# Mutating a Nanobody against a Transcription Activator Effector Binding Protein

The target is a transcription activator effector binding protein from Sphingobacteriaceae, and the binder is a nanobody.

Target sequence: MKNQIIHSFPVIGITVRTSNADGSAAKDIPELWDRFWSANIAAQIPGVISNDVYSIYTAYDGDYTQPYTTLIGYRVENLDHIPEGLSGLLIEGGSYQQRSVKGNLLKGVVFDAWVDIWNSDIPRAYTSDFEVYGEKAQNPEDAVVDIYLSVKL

Starting nanobody sequence: QVQLQESGGGLVQPGGSLRLSCAASGSIDNIPRMGWYRQDPGKGRELVALIASSGRTYYAGSVKGRFTISRDNAKNTVYLEMSSLKPEDTAVYYCNAYELKSLFGFEEFWGQGTQVTVSS

Modelled complex:
């Protein structure tokens, strides 16, 4: 794990408001992913600058036990033109702790990483946190997914 | 499709213990997430404990140190061992499983619930 400074960047995608504490995230997030692919959201996003898919957790009401918004989308040039039905988000610049998760995604290695994060005492800022599904994530049985956690300086 | 059946609930005095079981209709070896939630009448559902296929566990703060979640893959069963029970633990307890069908295909399963009542 290592800390790094990330400059702000814009993302456009689709969103859902959800929570871990009542179990709704276990339904809401998979349904958001299903909508993302089945509605071909990628084709609707203007100015995409990378093929990486971002899964973003943001707008926390407090910490991870409180409601938050999930956005699934792409990094874009700017937020000048947000299609109807989609949402734009400027990821706040700042200090992030990055970790790479390697393994079989269908066996829940990303979930394992989040359990470790929840059980940790990482000084999280709870601005936005995100998962990056890039070239190394294309084979789900042997994937690398990068997780970025906003942290306090 | 996985079907979940809870058992082991009942009436217990404060300070007592119960063991809840959640039997699955199929293999749980590769189900990445299973857990227990609880709900009081008129209140929202609340996470109690989670267990990953890796064996990692997470507990809500209100039960940490008193409850233990475990899984027995040979029996396709998840357990919740509850000790030092308090009246505040009174609720219907639901077993939950989250199965990945593909990289972006998911299914969620719930049991029917089992009542735990803690009263003197």
């Amino acid at each position: 794990m290592k800390n790094q400074i990330i400059h702000s960047f814009p993302v456009i995608g689709i969103t859902v408001r959800t929570s871990n504490a009542d179990g709704s995230a276990a339904k809401d997030i998979p349904e958001l992913w299903d909508r993302f692919w089945s509605a071909n959201i990628a084709a609707q996003i203007p100015g995409v600058i990378s093929n990486d898919v971002y899964s973003i957790y943001t707008a926390y009401d407090g910490d991870y036990t409180q409601p938050y918004t999930t956005l699934i989308g792409y990094r874009v040039e700017n937020l000048d033109h947000i299609p109807e039905g989609l949402s734009g988000l400027l990821i706040e610049g700042g200090s992030y702790q990055q970790r790479s998760v390697k393994g079989n995604l269908l066996k829940g290695v990303v979930f394992d990483a989040w359990v470790d994060i929840w059980n940790s005492d990482i000084p999280r800022a709870y601005t936005s946190d995100f998962e990056v599904y890039g070239e190394k994530a294309q084979n789900p049985e042997d994937a690398v997914v990068d997780i970025y956690l906003s942290v306090k300086l | 499709q996985v079907q979940l059946q809870e058992s082991g609930g009942g009436l217990v005095q404060p300070g007592g213990s119960l063991r809840l079981s959640c039997a699955a209709s199929g293999s749980i070896d590769n189900i990445p997430r299973m857990g227990w939630y609880r709900q009081d009448p008129g209140k929202g559902r609340e996470l109690v404990a989670l267990i990953a296929s890796s064996g990692r566990t997470y507990y809500a703060g209100s039960v940490k140190g008193r409850f233990t979640i475990s899984r027995d893959n040979a029996k396709n069963t998840v357990y919740l061992e509850m000790s030092s029970l308090k009246p505040e633990d009174t609720a219907v307890y639901y077993c939950n499983a989250y199965e990945l069908k593909s990289l972006f295909g998911f299914e969620e399963f719930w049991g029917q619930g089992t009542q735990v009542t803690v009263s003197s």

Residues are numbered sequentially along each chain, not by an antibody scheme. Structures and outcomes alike are computed, not measured: each effect comes from comparing how a structure prediction model scores the interface before and after a mutation.

## R33Y

R33 sits in the nanobody's CDR1, where it packs against F111 on a target helix. This mutant replaces its long, positively charged side chain with the aromatic ring of tyrosine.

R33Y is predicted to weaken binding by a large margin, so the starting design remains the best. Y33 still packs on F111, but losses appear elsewhere: binder R56 no longer touches V115, Y58 loses its hydrogen bond to Y64, and Y98 leaves P30. Binder F106 gains contacts with K27 and E31. Keeping the F111 contact is evidently not enough, and the lost positive charge may be part of the reason.

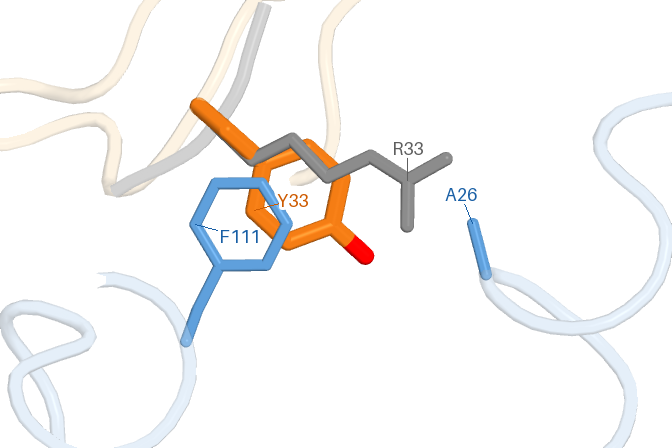
R33Y in close-up, with the old side chain in gray, the new one in orange and target residues A26 and F111 in blue. Throughout, dashed lines are the polar contacts of just the one model drawn; the description keeps to bonds found in a majority of the models.

## N30Y/S102L

N30 in CDR1 makes only slight contact with L106 and K107, in a loop of the target. S102 in CDR3 grazes the same L106. The double mutant puts a large aromatic side chain at the first position and a greasy one at the second.

Once the N30Y/S102L variant is adopted, the binder is predicted to hold the target far more loosely, and neither mutation is kept. The model finds no placement it trusts for either new side chain, so there are no new contacts to interpret. Added bulk at this loop may be poorly accommodated, but the pair does not show which mutation is responsible.

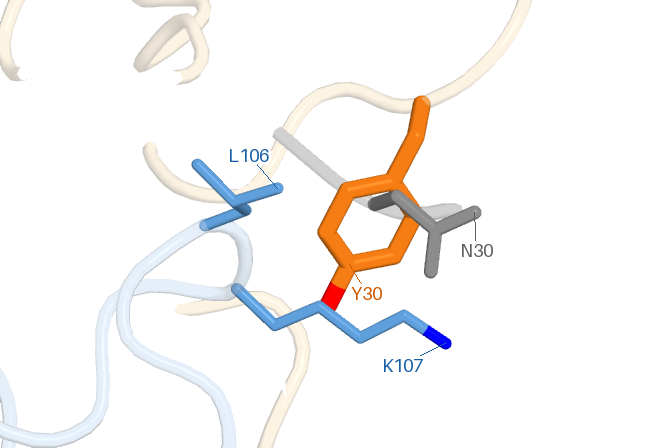
N30Y in close-up, with target residues L106 and K107.

## L50Y/A52F

L50 and A52, both in CDR2, pack on target F111. The mutant enlarges both, to tyrosine and phenylalanine, offering two more aromatic rings to an aromatic residue.

L50Y/A52F yields a binder that, compared to the running best, is predicted to grip the target much less firmly. The starting design still stands. Neither new ring has a reliable modelled position. Two large side chains may be too much for the space around F111, though the effects of the two mutations cannot be separated.

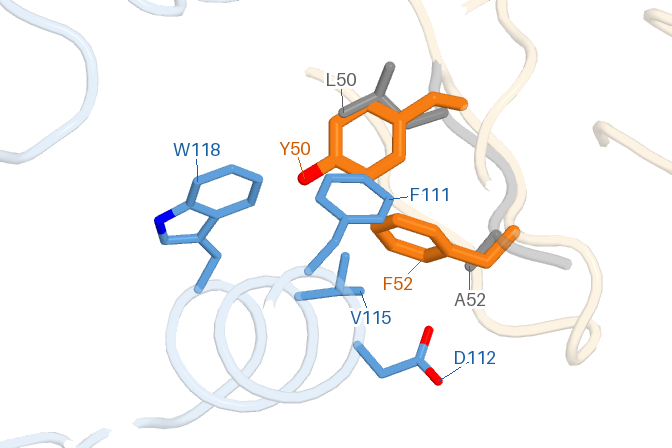
L50Y and A52F, laid onto the earlier design's pose, with target residues F111, D112, V115 and W118.

## L100A

L100 lies in CDR3 and packs on L106 of the target. Alanine keeps the side chain nonpolar but removes most of its bulk.

The L100A form of the binder is predicted to grip the target more tightly, and it becomes the best design so far. A100 still packs on L106, while binder F106 loses its contact with W33. The contact list alone does not account for the gain; one possibility is that the smaller side chain fits more comfortably against the loop.

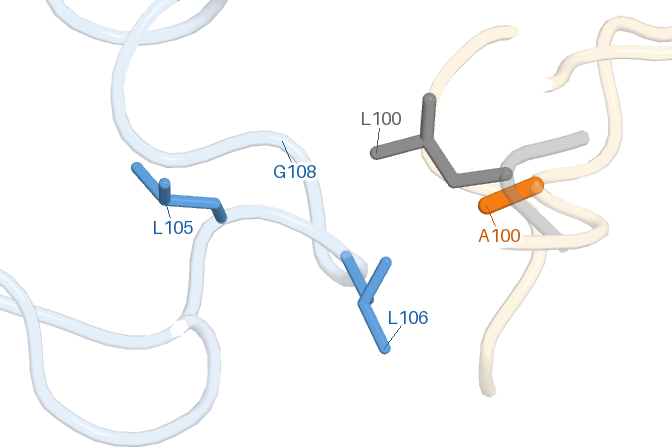
L100A in close-up, with target residues L105, L106 and G108.

## Y58V

Y58, at the end of CDR2, hydrogen-bonds to target Y64 and packs on both Y64 and W118. Valine is smaller, has no aromatic ring and cannot form a side-chain hydrogen bond.

Scored as a prediction, the Y58V variant earns a clear verdict: strongly detrimental. The best design keeps its tyrosine. V58 packs on W118 and V115, but everything that linked this position to Y64 is gone. The loss of both the polar group and the ring probably explains the result.

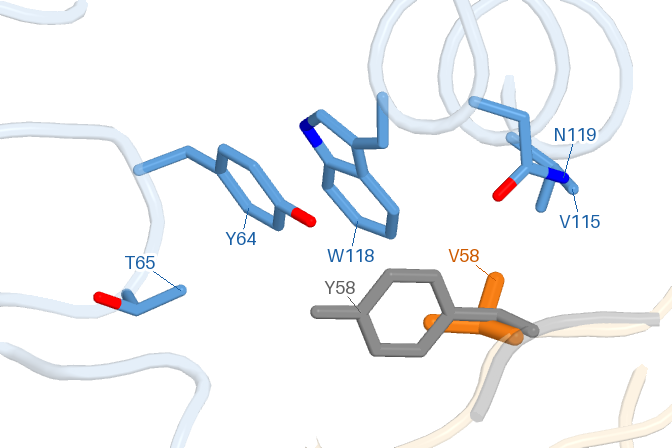
Y58V in close-up, with target residues Y64, T65, V115, W118 and N119.

## R33V

This mutant returns to R33, the CDR1 residue that packs on target F111. Valine is short, nonpolar and uncharged.

Following R33V, this binder is predicted to bind the target much less tightly, and R33 stays. The model gives V33 no dependable position, so its contacts cannot be read. Tyrosine and valine differ greatly in size and shape, but both lack arginine's positive charge, which makes that charge a plausible requirement here.

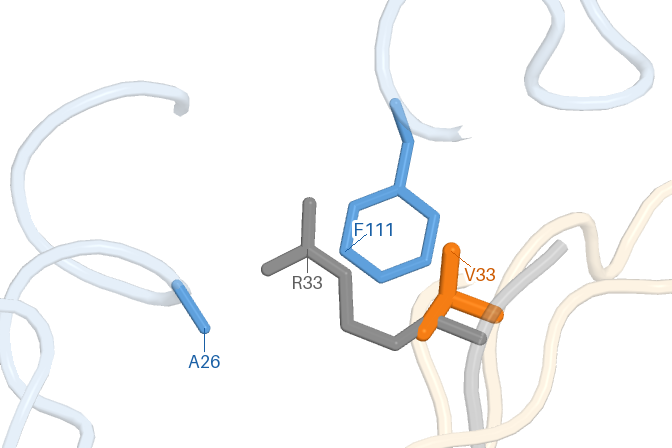
R33V in close-up, with target residues A26 and F111.

## S54I

S54 in CDR2 is a small polar residue that hydrogen-bonds to D112, an acidic residue on the target helix. Isoleucine is larger and entirely nonpolar.

S54I is predicted to weaken binding severely, and the mutation is dropped. I54 packs on D112 but cannot hydrogen-bond to it, and neighboring R56 loses its salt bridge with the same aspartate. A greasy side chain is likely a poor partner for a charged one.

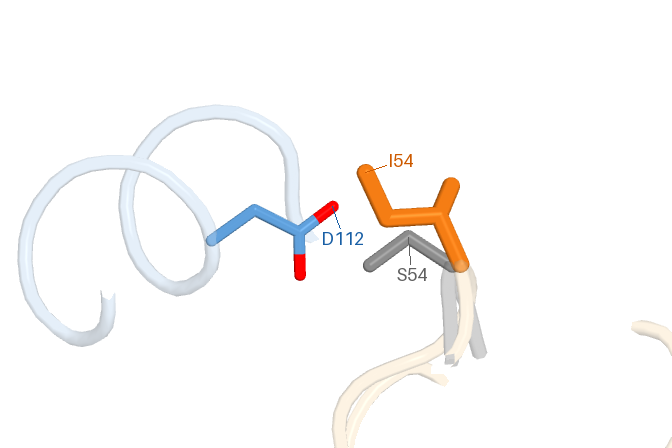
S54I in close-up, with target residue D112.

## R56S

R56, also in CDR2, packs on D112, V115 and D116 of the target helix and forms salt bridges with both aspartates. Serine is polar but short and uncharged.

Once the R56S variant is adopted, the binder is expected to bind the target far more loosely, so R56 is retained. S56 touches only V115. The likely reason is electrostatic: two negative charges on the target have lost their positive partner.

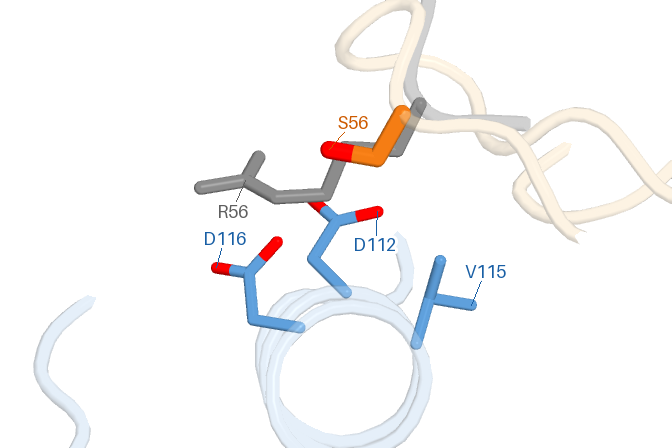
R56S in close-up, with target residues D112, V115 and D116.

## R33Y in the L100A background

The first mutation is tried again, now with A100 in CDR3. R33 still packs on target F111, and tyrosine again offers a ring in place of a charge.

R33Y yields a binder that, compared to the running best, is predicted to grip the target far less firmly, and it is not carried forward. Y33 keeps its contact with F111, but A52 loses its own. As before, the missing positive charge is a reasonable suspect, and the L100A change has not made tyrosine acceptable.

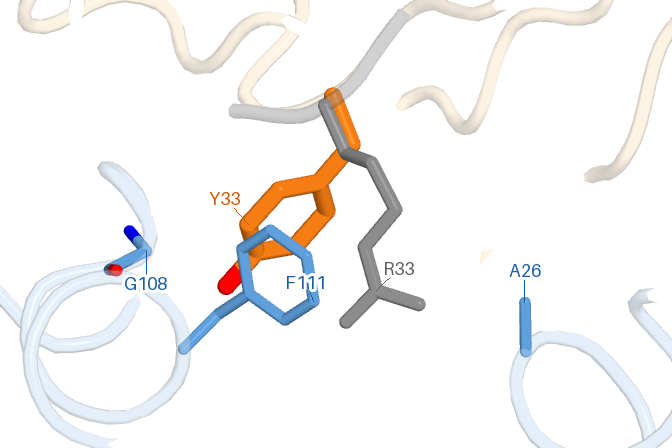
R33Y in the L100A background, with target residues A26, G108 and F111.

## L103P

L103 in CDR3 packs on L105 and P140, two nonpolar residues in target loops. Proline is also nonpolar but more compact.

The L103P form of the binder is predicted to grip the target more tightly. It becomes the best design so far, now carrying L100A and L103P. P103 packs on the same two residues, so the contacts do not explain the improvement. They show only that the nonpolar match survives the change.

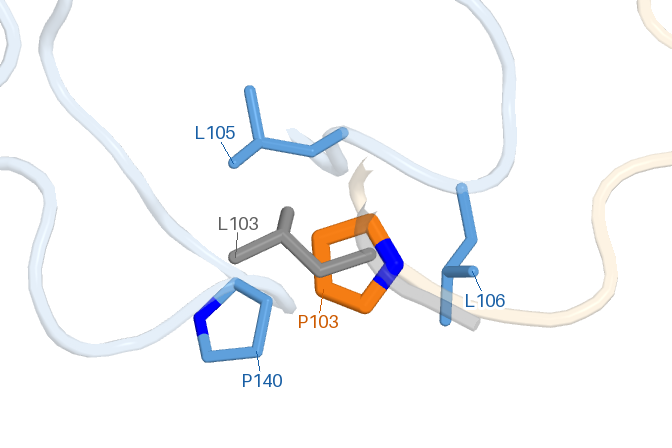
L103P in close-up, with target residues L105, L106 and P140.

## R56W/S102N

Here R56, with its salt bridges to D112 and D116 and its packing on V115, becomes a large, uncharged tryptophan. In the same mutant, S102 of CDR3, which lightly touches L106, becomes asparagine.

Scored in the model, the R56W/S102N variant is predicted to be highly detrimental, and both original residues stay. Neither new side chain is placed with confidence. Losing the charge opposite two aspartates could account for much of the damage, but the contribution of S102N is unknown.

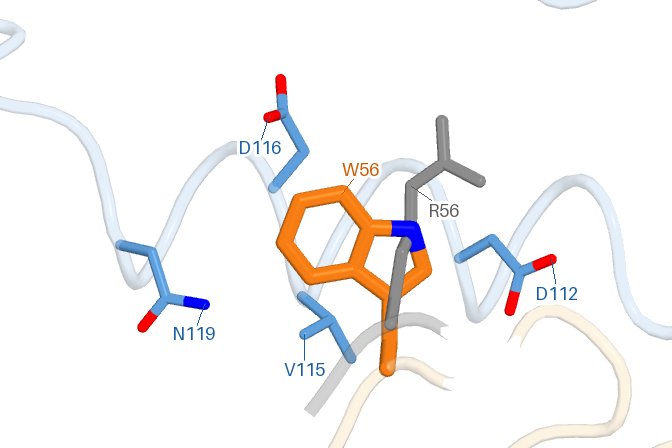
R56W in close-up, with target residues D112, V115, D116 and N119.

## F106A/E108T

Two CDR3 residues change together. F106 packs on P30 and E108 on A26, both on the target. Alanine removes an aromatic ring, while threonine replaces a negative charge with a smaller, neutral polar group.

Following F106A/E108T, this binder is predicted to bind the target more tightly, and both mutations join the best design so far. A106 still packs on P30 and T108 on A26. Elsewhere, the R56 side chain gains a hydrogen bond to the backbone of D112, and P103 now reaches L106. These added contacts may contribute, but the credit cannot be divided between the two mutations.

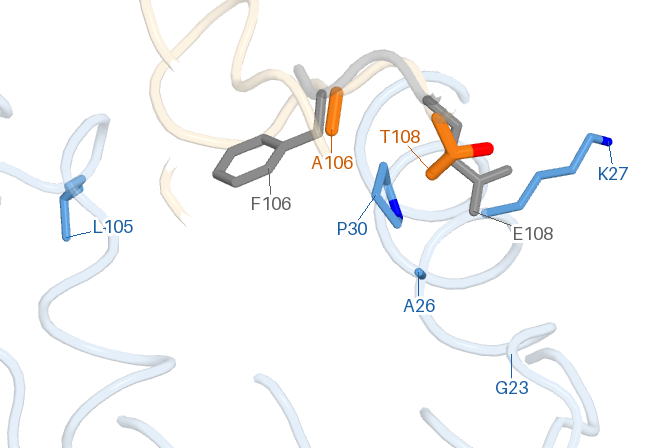
F106A and E108T in close-up, with target residues G23, A26, K27, P30 and L105.

## P103L/F104I

P103 now packs on target residues L105, L106 and P140. Its CDR3 neighbor F104 packs on W33, W37 and Y133. This mutant restores the original leucine at 103 and replaces the aromatic ring at 104 with a branched aliphatic side chain.

P103L/F104I is predicted to weaken binding greatly, and the best design is unchanged. L103 loses L106, and I104 loses Y133 while keeping both tryptophans. R56 also loses its hydrogen bond to the D112 backbone, although S53 gains one to the backbone of K107. Loss of the ring among aromatic target residues may matter, but the paired change leaves each share uncertain.

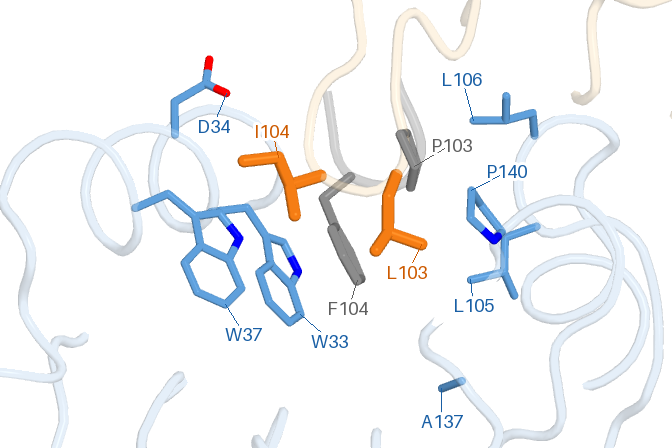
P103L and F104I in close-up, with target residues W33, D34, W37, L105, L106, A137 and P140.

## Y98M

Y98 in CDR3 packs on A26 and P30 of the target. Methionine keeps a sizable, largely nonpolar side chain without the ring.

Once the Y98M variant is adopted, the binder is predicted to bind the target about as before, so the mutation is not carried forward. M98 packs on the same two residues, though R56 loses its hydrogen bond to the D112 backbone. Nonpolar bulk seems to serve here without aromaticity.

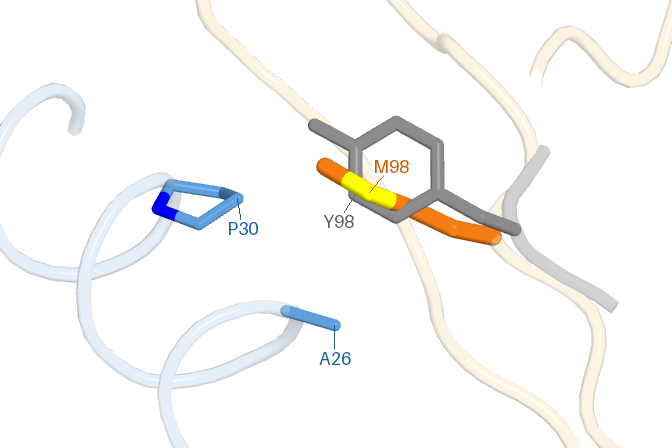
Y98M in close-up, with target residues A26 and P30.

## R56F

In the best design so far, R56 forms salt bridges with D112 and D116, packs on both and on V115, and hydrogen-bonds to the backbone of D112. Phenylalanine supplies bulk without charge.

R56F yields a binder that, compared to the running best, is predicted to grip the target much less firmly, and R56 remains. F56 packs only on D112. A52 also loses F111, and P103 loses L106. As with serine, the absence of a positive charge facing the aspartates is the probable cause.

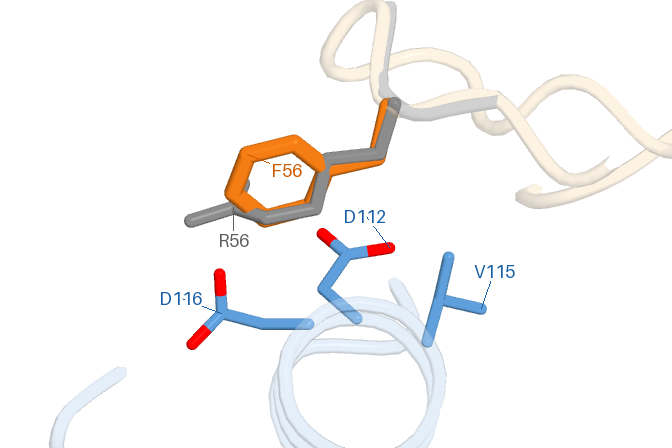
R56F in close-up, with target residues D112, V115 and D116.

## P32I

P32 in CDR1 packs on K107 in the target loop. Isoleucine is another nonpolar residue, with a larger side chain.

The P32I form of the binder is predicted to grip the target about as tightly, and proline is kept. I32 still packs on K107, while L50 loses its contact with F111. One nonpolar side chain appears able to stand in for another at this position.

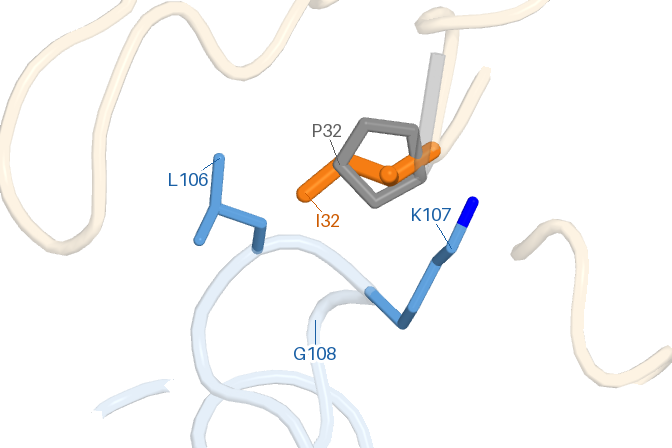
P32I in close-up, with target residues L106, K107 and G108.

## Y58G

The last mutant returns to Y58, which hydrogen-bonds to Y64 and packs on Y64 and W118. Glycine removes the side chain altogether.

Scored as a prediction, Y58G receives a strongly detrimental verdict, and it is not adopted. G58 makes only marginal contact with V115 and N119. R56 loses its hydrogen bond to the D112 backbone, and P103 loses L106. Without a side chain, nothing remains to engage Y64, the same loss seen with valine.

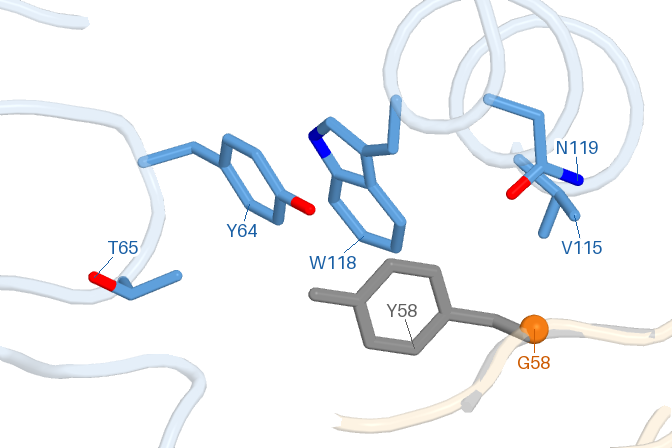
Y58G in close-up, with target residues Y64, T65, V115, W118 and N119.

## The final design

The best design overall carries L100A, L103P, F106A and E108T, all in CDR3. Its predicted binding is far better than that of the starting nanobody.

Final nanobody sequence: QVQLQESGGGLVQPGGSLRLSCAASGSIDNIPRMGWYRQDPGKGRELVALIASSGRTYYAGSVKGRFTISRDNAKNTVYLEMSSLKPEDTAVYYCNAYEAKSPFGAETFWGQGTQVTVSS

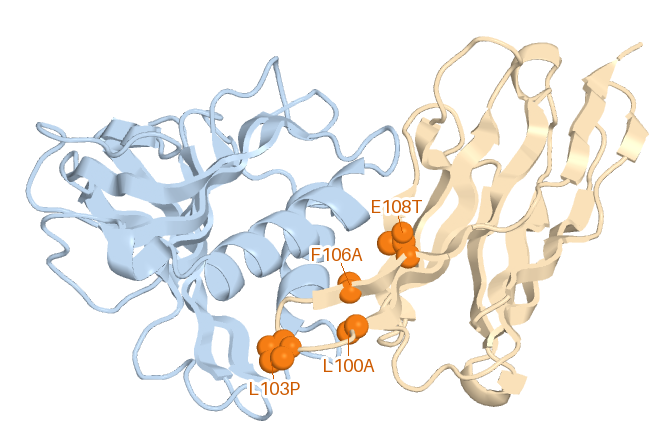
The whole final complex, with the target in pale blue, the binder in pale orange and the side chains that differ from the start as orange spheres.

## What this target wants from a binder

The predictions favor a positively charged side chain opposite D112 and D116. R56 fills that role, and serine and phenylalanine both fail there; tryptophan fails too, though alongside S102N. Beside it, position 54 favors a small polar residue that can hydrogen-bond to D112, and isoleucine is a poor substitute.

Position 58 favors tyrosine, which combines a hydrogen bond to Y64 with packing on Y64 and W118. Neither valine nor glycine replaces it. Position 33 favors arginine against F111, since tyrosine, tried twice, and valine both cost a great deal.

In CDR3, the predictions favor trimming. Alanine at 100 and proline at 103 each help while staying nonpolar. Alanine at 106 and threonine at 108 help as a pair. Trimming has limits, however: F104 sits among W33, W37 and Y133, and replacing it while restoring L103 is costly, though the blame remains shared. Positions 98 and 32 are more forgiving, accepting methionine and isoleucine with little predicted change.

What to avoid, then, is removing the charge at 33 or 56, the polar contact at 54 or the tyrosine at 58. Enlarging L50 and A52 together, or N30 and S102 together, is also disfavored, although the predictions do not reveal which member of either pair does the harm.